The target is a type IV pilin-like G/H family protein from Cyanophyceae.

Target sequence, possibly a single domain: MLKCGPVKQSAVEENIESINLAQEAHFSEKKSFANDFNKLGIRLQKQGDDYEYSTRATSSAAFSYGISQSKGLNSYVGAVFVVPATGVKSKAAATREMTTVTILCQANAPGAMKPVEPAYQNGEVACGSNTTEIYRYSP

Starting nanobody: QVQLVESGGGLVQAEGSLRLSCLVSGDISGIRAMGWYRQAPGKQREFVARIFSNGALQYADSVRGRFTISKDNSKKTLYLQMGSLQPEDTAVYYCRLLDRESYWGQGTQVTVSS

A model of the two together, with the target as the first chain:
């Protein structure tokens, strides 16, 4: 029972989620992130969508944007970070395994201003200034 | 509460086929993606395949052309048809559902002998 297609803000969240999950998968396989979401092999739901989408990557993170093209809609920024695996499994602690953490942040105000990117600092992933966390997850 | 139960794993010869099933129970109205991951001994869990809520499919390059993800909504079951299996496909395979949180099954062992 998959749900029906979402309203405008739900569609942008699903689209950013799709890009984030595709970047996670890209990293799992290639040990790098894609600088262009077209290389991720996904199709975005753009019908009736008032957002422009983009992604950028560093060696340790991917950032994905849904920039509002409407005065009444909030822009979004998501990220996938490479972080040390947490947990106290004896093997994991000994090997310094890496994993990913994914976060989605919504700009606090509507409009087309590009949101401040989430950050990974001091062992924590967090949304940037003037954005609010919608969700996060780890594989 | 959502629960996931994988089945269909086992021992198979190289070049063989297996079909994994993931039975989903509970409220699934908020699911955004469903998929399969695998973890080989001593390695991190890696992505295999997924279906997004908008119908898009995605495969890891290592399995593209050999594995097929599908679902049967009436049976609340996610499938992974695995063909042309090789020893490097040996792993515990996990079903994953994602809404606002991530749900994982307990995993099913797939072992491919040469």
């Amino acid at each position: 029972m998959l749900k029906c297609g979402p309203v405008k803000q739900s569609a942008v969240e699903e689209n950013i989620e799709s890009i984030n999950l595709a970047q996670e998968a890209h990293f799992s396989e290639k040990k790098s992130f894609a600088n262009d979401f077209n290389k991720l092999g996904i199709r975005l739901q753009k019908q009736g969508d008032d957002y422009e989408y983009s992604t950028r990557a560093t060696s340790s993170a991917a950032f994905s944007y849904g920039i509002s093209q409407s005065k009444g809609l909030n822009s979004y920024v998501g990220a996938v970070f490479v972080v040390p695996a947490t947990g106290v499994k004896s093997k994991a602690a000994a090997t310094r395994e890496m994993t990913t953490v994914t976060i989605l942040c919504q700009a606090n105000a509507p409009g087309a201003m590009k949101p401040v990117e989430p950050a990974y600092q001091n062992g924590e992933v967090a949304c940037g200034s003037n954005t609010t966390e919608i969700y996060r997850y780890s594989p | 509460q959502v629960q996931l139960v994988e089945s269909g794993g086992g021992l198979v010869q190289a070049e063989g086929s297996l079909r994994l099933s993931c039975l989903v129970s509970g409220d699934i109205s908020g699911i955004r993606a469903m998929g399969w991951y695998r973890q080989a001994p001593g390695k991190q869990r890696e992505f295999v395949a997924r279906i997004f809520s908008n119908g898009a499919l995605q495969y890891a390059d290592s399995v593209r052309g050999r594995f097929t993800i599908s679902k049967d909504n009436s049976k609340k079951t996610l499938y992974l048809q695995m063909g042309s299996l090789q020893p490097e496909d040996t792993a515990v395979y996990y079903c994953r559902l994602l809404d606002r949180e991530s749900y994982w099954g307990q995993g099913t062992q797939v072992t491919v002998s040469s």

All structures and binding changes here are computed predictions, not laboratory measurements.

What does reversing a charge in the nanobody's CDR3, R100->D, do? Predicted affinity is about the same, so the starting design remains the incumbent, the best so far. Arginine forms a salt bridge with target E13, which aspartate cannot make. The candidate's placement is too uncertain to show why this costs so little.

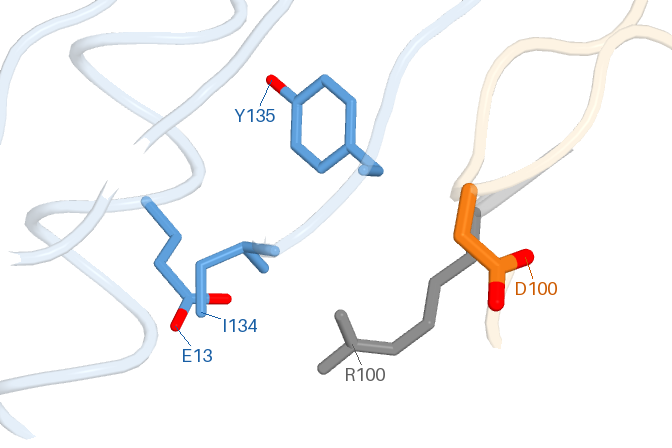
R100->D overlaid on the earlier pose, with the old side chain gray, the new one orange, and target E13, I134 and Y135 blue. In every panel, a dashed line is a polar contact in that particular model; some don't hold up in repeat predictions, and the text doesn't count them.

How does S29->L in CDR1 fare? Predicted binding is essentially unchanged, and the swap is dropped. Serine has no consistent partner, and leucine only grazes target K3 and G5, probably burying too little surface to matter.

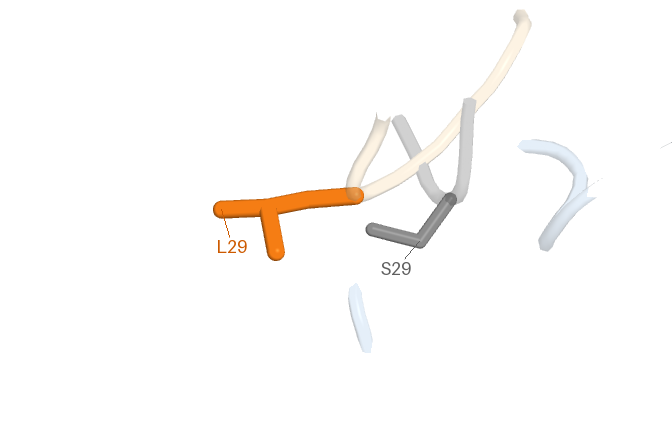
S29->L, with the old binder overlaid on the new pose and no target residue near enough to draw.

What follows from F52->N in CDR2? This candidate is predicted to bind far more tightly and becomes the incumbent. Phenylalanine rests against target S18, L21 and I42, whereas the smaller, polar asparagine just brushes C4, S18 and L21. The nanobody shifts, bringing its V24 against target L2 and its R32 against target Y137, while its N73 hydrogen-bonds to the L2 backbone. The gain plausibly comes from these new contacts, which the bulky ring may have prevented.

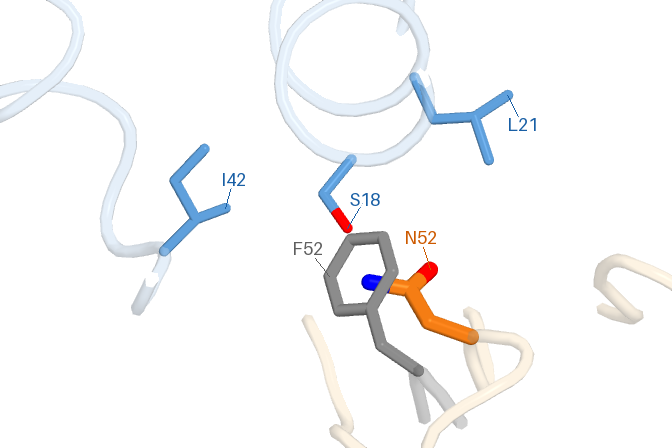
F52->N beside target S18, L21 and I42.

Does I28->L in CDR1 matter? The predicted effect is neutral, so isoleucine stays. It lies against target M1, while leucine finds no lasting contact, suggesting that this touch contributes little.

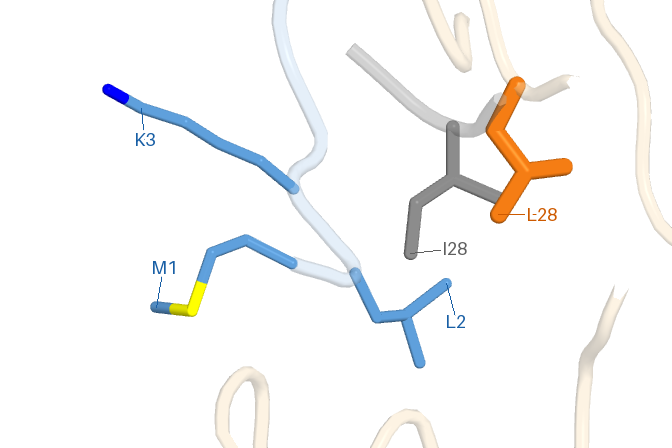
I28->L beside target M1, L2 and K3.

What about R96->E in CDR3? The swap is expected to reduce affinity and is not kept. Arginine makes a salt bridge with target E24 and a hydrogen bond to the S138 backbone. Glutamate instead contacts and hydrogen-bonds to target Y137. The pose shifts, and although nanobody R50 takes over the bridge to E24, the contacts gained with F52->N disappear. Acidic E24 probably favors a positive neighbor here.

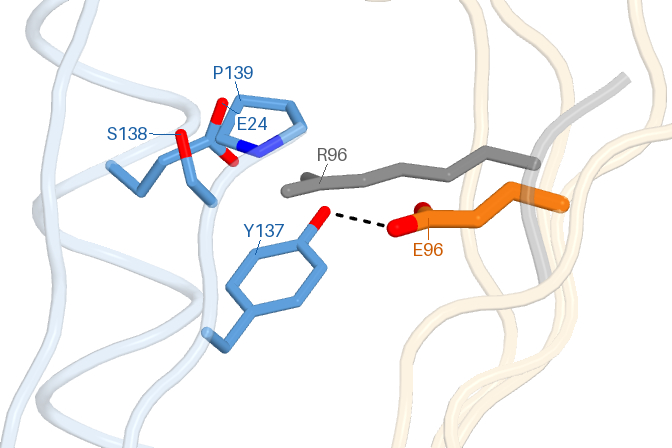
R96->E with target E24, Y137, S138 and P139.

How does the design respond to N54->L in CDR2? Predicted affinity is much lower, and the incumbent stands. Neither residue holds a steady contact with the target, yet the nanobody moves and its R32 leaves target Y137. Contacts at position 54 do not explain so large a loss.

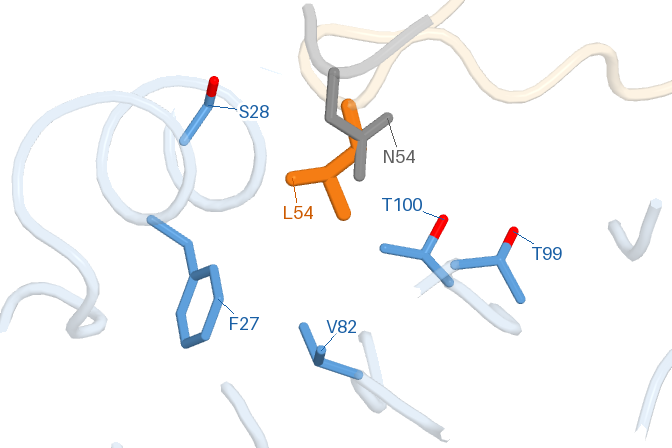
N54->L, with the old binder overlaid on the new pose, near target F27, S28, V82, T99 and T100.

What is the effect of A33->L in CDR1? It is predicted to weaken binding greatly, so alanine stays. Alanine's methyl group lightly touches target L21, and there may be no room for a larger side chain. That explanation is tentative because the candidate cannot be placed reliably.

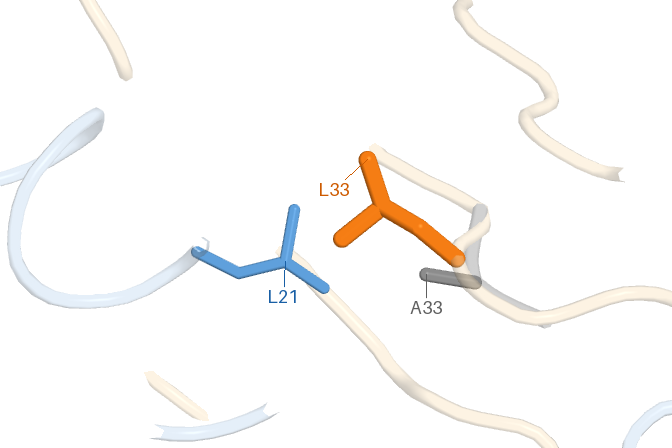
A33->L overlaid on the earlier pose, beside target L21.

Where does D99->S in CDR3 lead? It is expected to enhance affinity and joins F52->N in the incumbent. Aspartate only skims target Y137, whereas serine's backbone hydrogen-bonds to that of target S138. Next door, nanobody R100 gains a salt bridge with target E133 and a backbone hydrogen bond with R136, despite approaching that residue's positive charge. Nanobody I31 and L98 lose their packing against target L2 and L21, respectively. A small, neutral residue may let CDR3 settle along the target's C-terminal strand and tail, outweighing those losses.

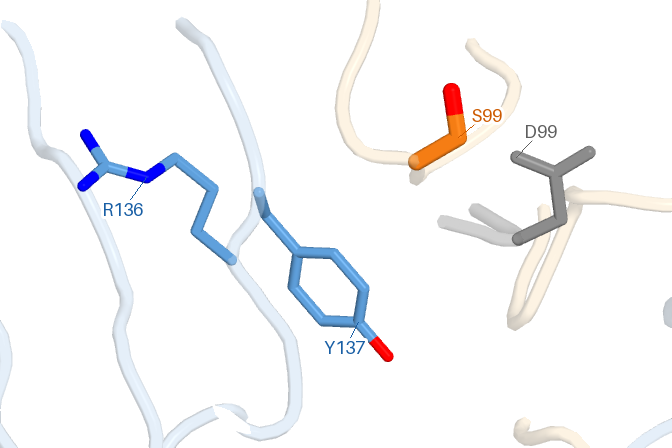
D99->S near target R136 and Y137.

How does A33->L do on this updated incumbent? The predicted effect is again strongly negative, and the swap is discarded. Alanine now grazes target C4 as well as L21, and leucine again leaves the pose uncertain. The same result in both backgrounds supports the idea of a cramped site.

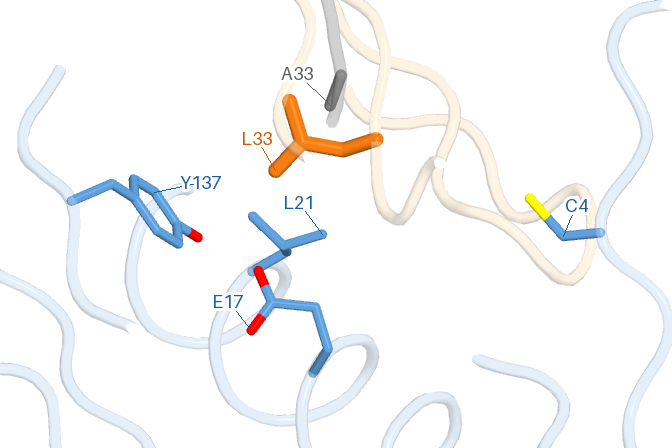
A33->L among target C4, E17, L21 and Y137.

What happens with R32->Y in CDR1? The candidate is predicted to bind more weakly and is set aside. Arginine forms a salt bridge with target E17, hydrogen-bonds to Q9, and lies against Q9, Y135 and Y137. With tyrosine, the nanobody docks differently, and the new residue meets target A22 and A25 and hydrogen-bonds to the L40 backbone. Arginine's combination of reach and charge seems to anchor the incumbent's pose.

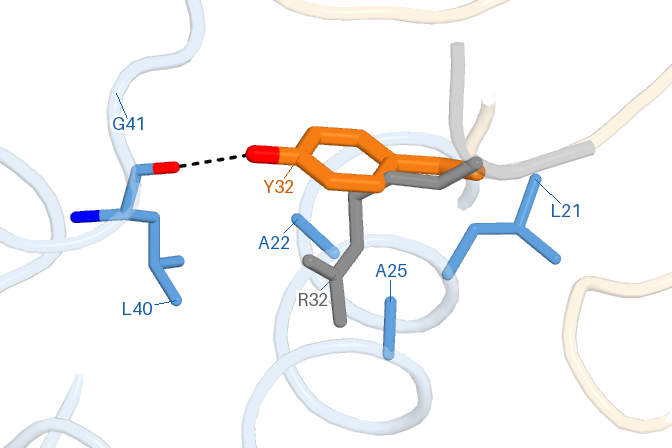
R32->Y, with the old binder overlaid on the new pose, near target L21, A22, A25, L40 and G41.

What does trimming a carbon with I28->V do? Predicted affinity is lower, so isoleucine is retained. In this incumbent it rests on target L2, while valine scarcely reaches K3. The hydrogen bonds from nanobody R32, S53 and S99 to target Q9, E17 and S138, respectively, are lost. New contacts from nanobody R32 to target E17 and from nanobody Q44 to target K31 apparently do not compensate.

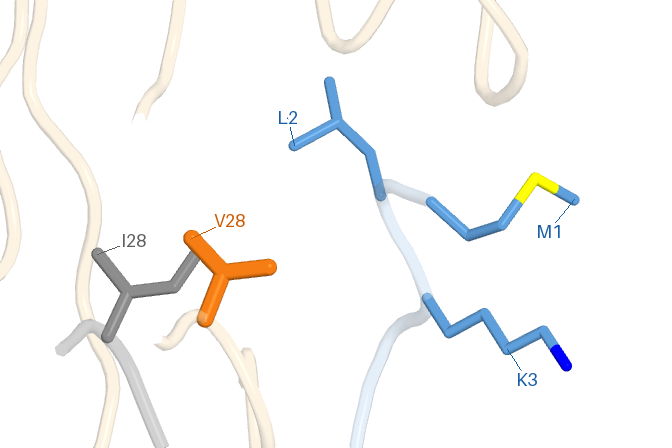
I28->V next to target M1, L2 and K3.

And L98->W in CDR3? This swap is predicted to strengthen binding and is carried forward. Leucine contacts target Y137; tryptophan keeps that contact, reaches target L21 and hydrogen-bonds to E24. Its broad ring and NH donor appear to suit a hydrophobic patch with an acidic edge. The gain comes even though nanobody R32 and R100 lose their hydrogen bonds to target Q9 and R136, and nanobody N73 parts from target K3.

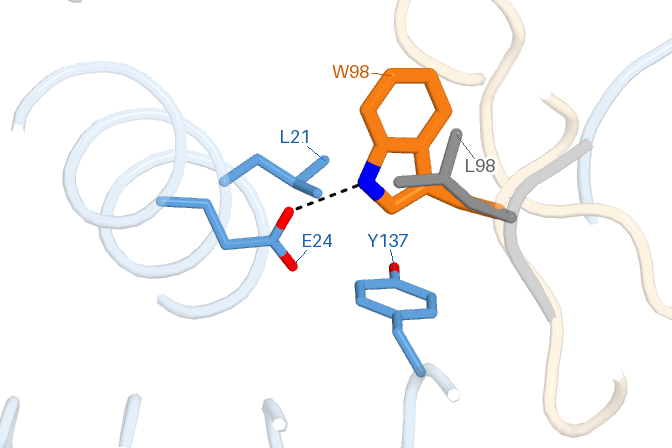
L98->W with target L21, E24 and Y137.

How does N52->I in CDR2 compare with the incumbent? It is expected to reduce affinity sharply, so asparagine stays. Isoleucine presses against target L21, where asparagine only brushes C4, S18 and L21. Nanobody S53, W98 and S99 lose their hydrogen bonds to target E17, E24 and S138, although its R50 and S102 pick up the latter two partners. As with phenylalanine, hydrophobic bulk here seems to buy local packing at the expense of the wider fit.

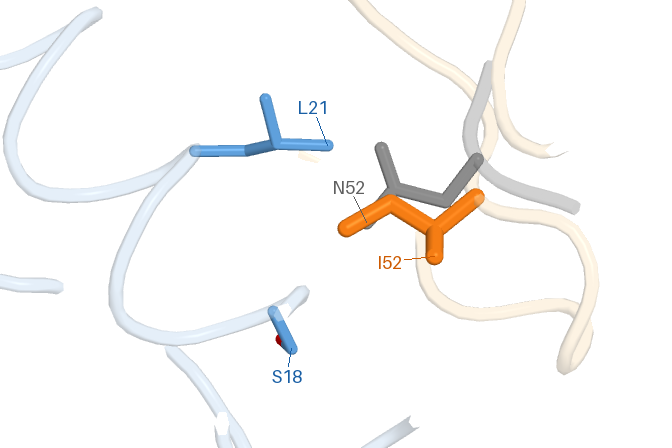
N52->I beside target S18 and L21.

What comes of the polar swap I28->T in CDR1? Predicted affinity holds level, and the incumbent is unchanged. Threonine trades isoleucine's packing against target L2 for glancing contacts with M1, L2 and K3. Nanobody K76 now meets target M1 and L2, and nanobody R32 regains its bond to target Q9, while nanobody W104 loses its packing against target P139. These changes may cancel out. Threonine and valine are similar in size, so size alone cannot explain their different outcomes.

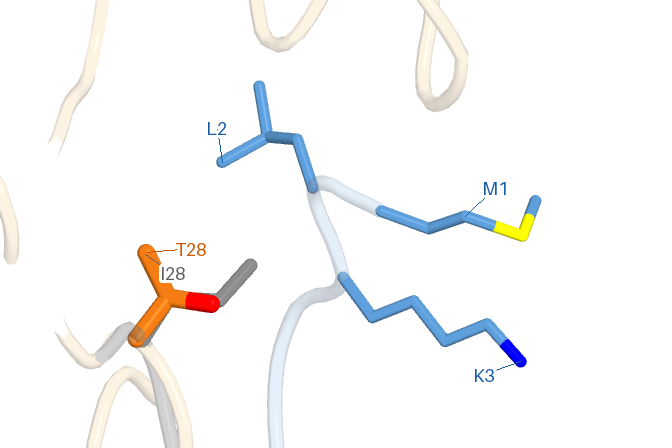
I28->T near target M1, L2 and K3.

What does I31->Y in CDR1 bring? The predicted effect is negative, and the candidate is dropped. Isoleucine's backbone hydrogen-bonds to that of target G5, whereas tyrosine leans on P6. Nanobody R32 and S53 gain packing against target E17 and P6, but S53 loses its hydrogen bond to E17, and nanobody R96 and S99 lose theirs to target S138. Accommodating the ring may pull these polar pairs out of alignment.

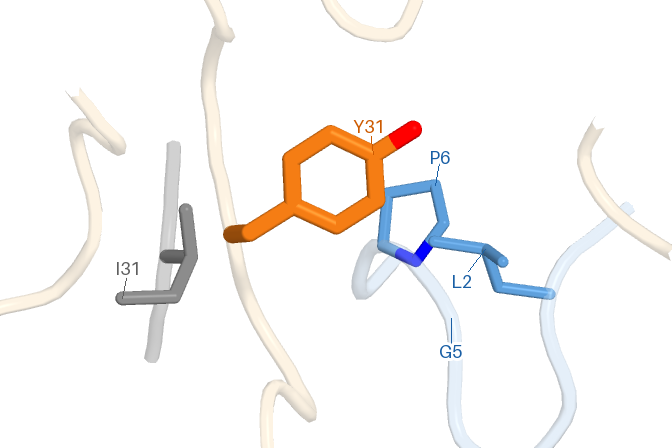
I31->Y with target L2, G5 and P6.

The best design overall carries F52->N/L98->W/D99->S. It is predicted to bind far more tightly than the start, with a confidently modelled interface.

Final nanobody: QVQLVESGGGLVQAEGSLRLSCLVSGDISGIRAMGWYRQAPGKQREFVARINSNGALQYADSVRGRFTISKDNSKKTLYLQMGSLQPEDTAVYYCRLWSRESYWGQGTQVTVSS

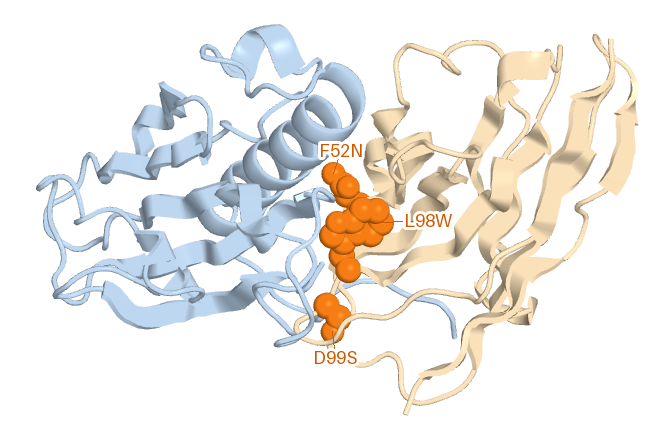
The final complex, with the target pale blue, the nanobody pale orange, and the side chains from F52->N/L98->W/D99->S as orange spheres.

Against this target, the predictions favor a binder that spans the helix bearing E17, L21 and E24, the C-terminal stretch around Y137, and the N-terminal loop around L2. They favor arginine at nanobody positions 32 and 96, paired with target E17 and E24, and tryptophan at 98, linking target L21, E24 and Y137. Small, neutral, polar residues do best at nanobody positions 52 and 99, apparently by letting other contacts form. Nanobody F47, R50, Q58 and D61 also line the interface, but their preferences are untested.

The predictions argue against hydrophobic bulk at nanobody position 52, leucine at 33 or 54, tyrosine at 31 or 32, and acidic residues at 96 or 99. Position 28 tolerates leucine or threonine, though valine lowers predicted affinity. Extra packing tends to be a poor trade when it disturbs the hydrogen bonds from nanobody S53 and S99 to target E17 and S138.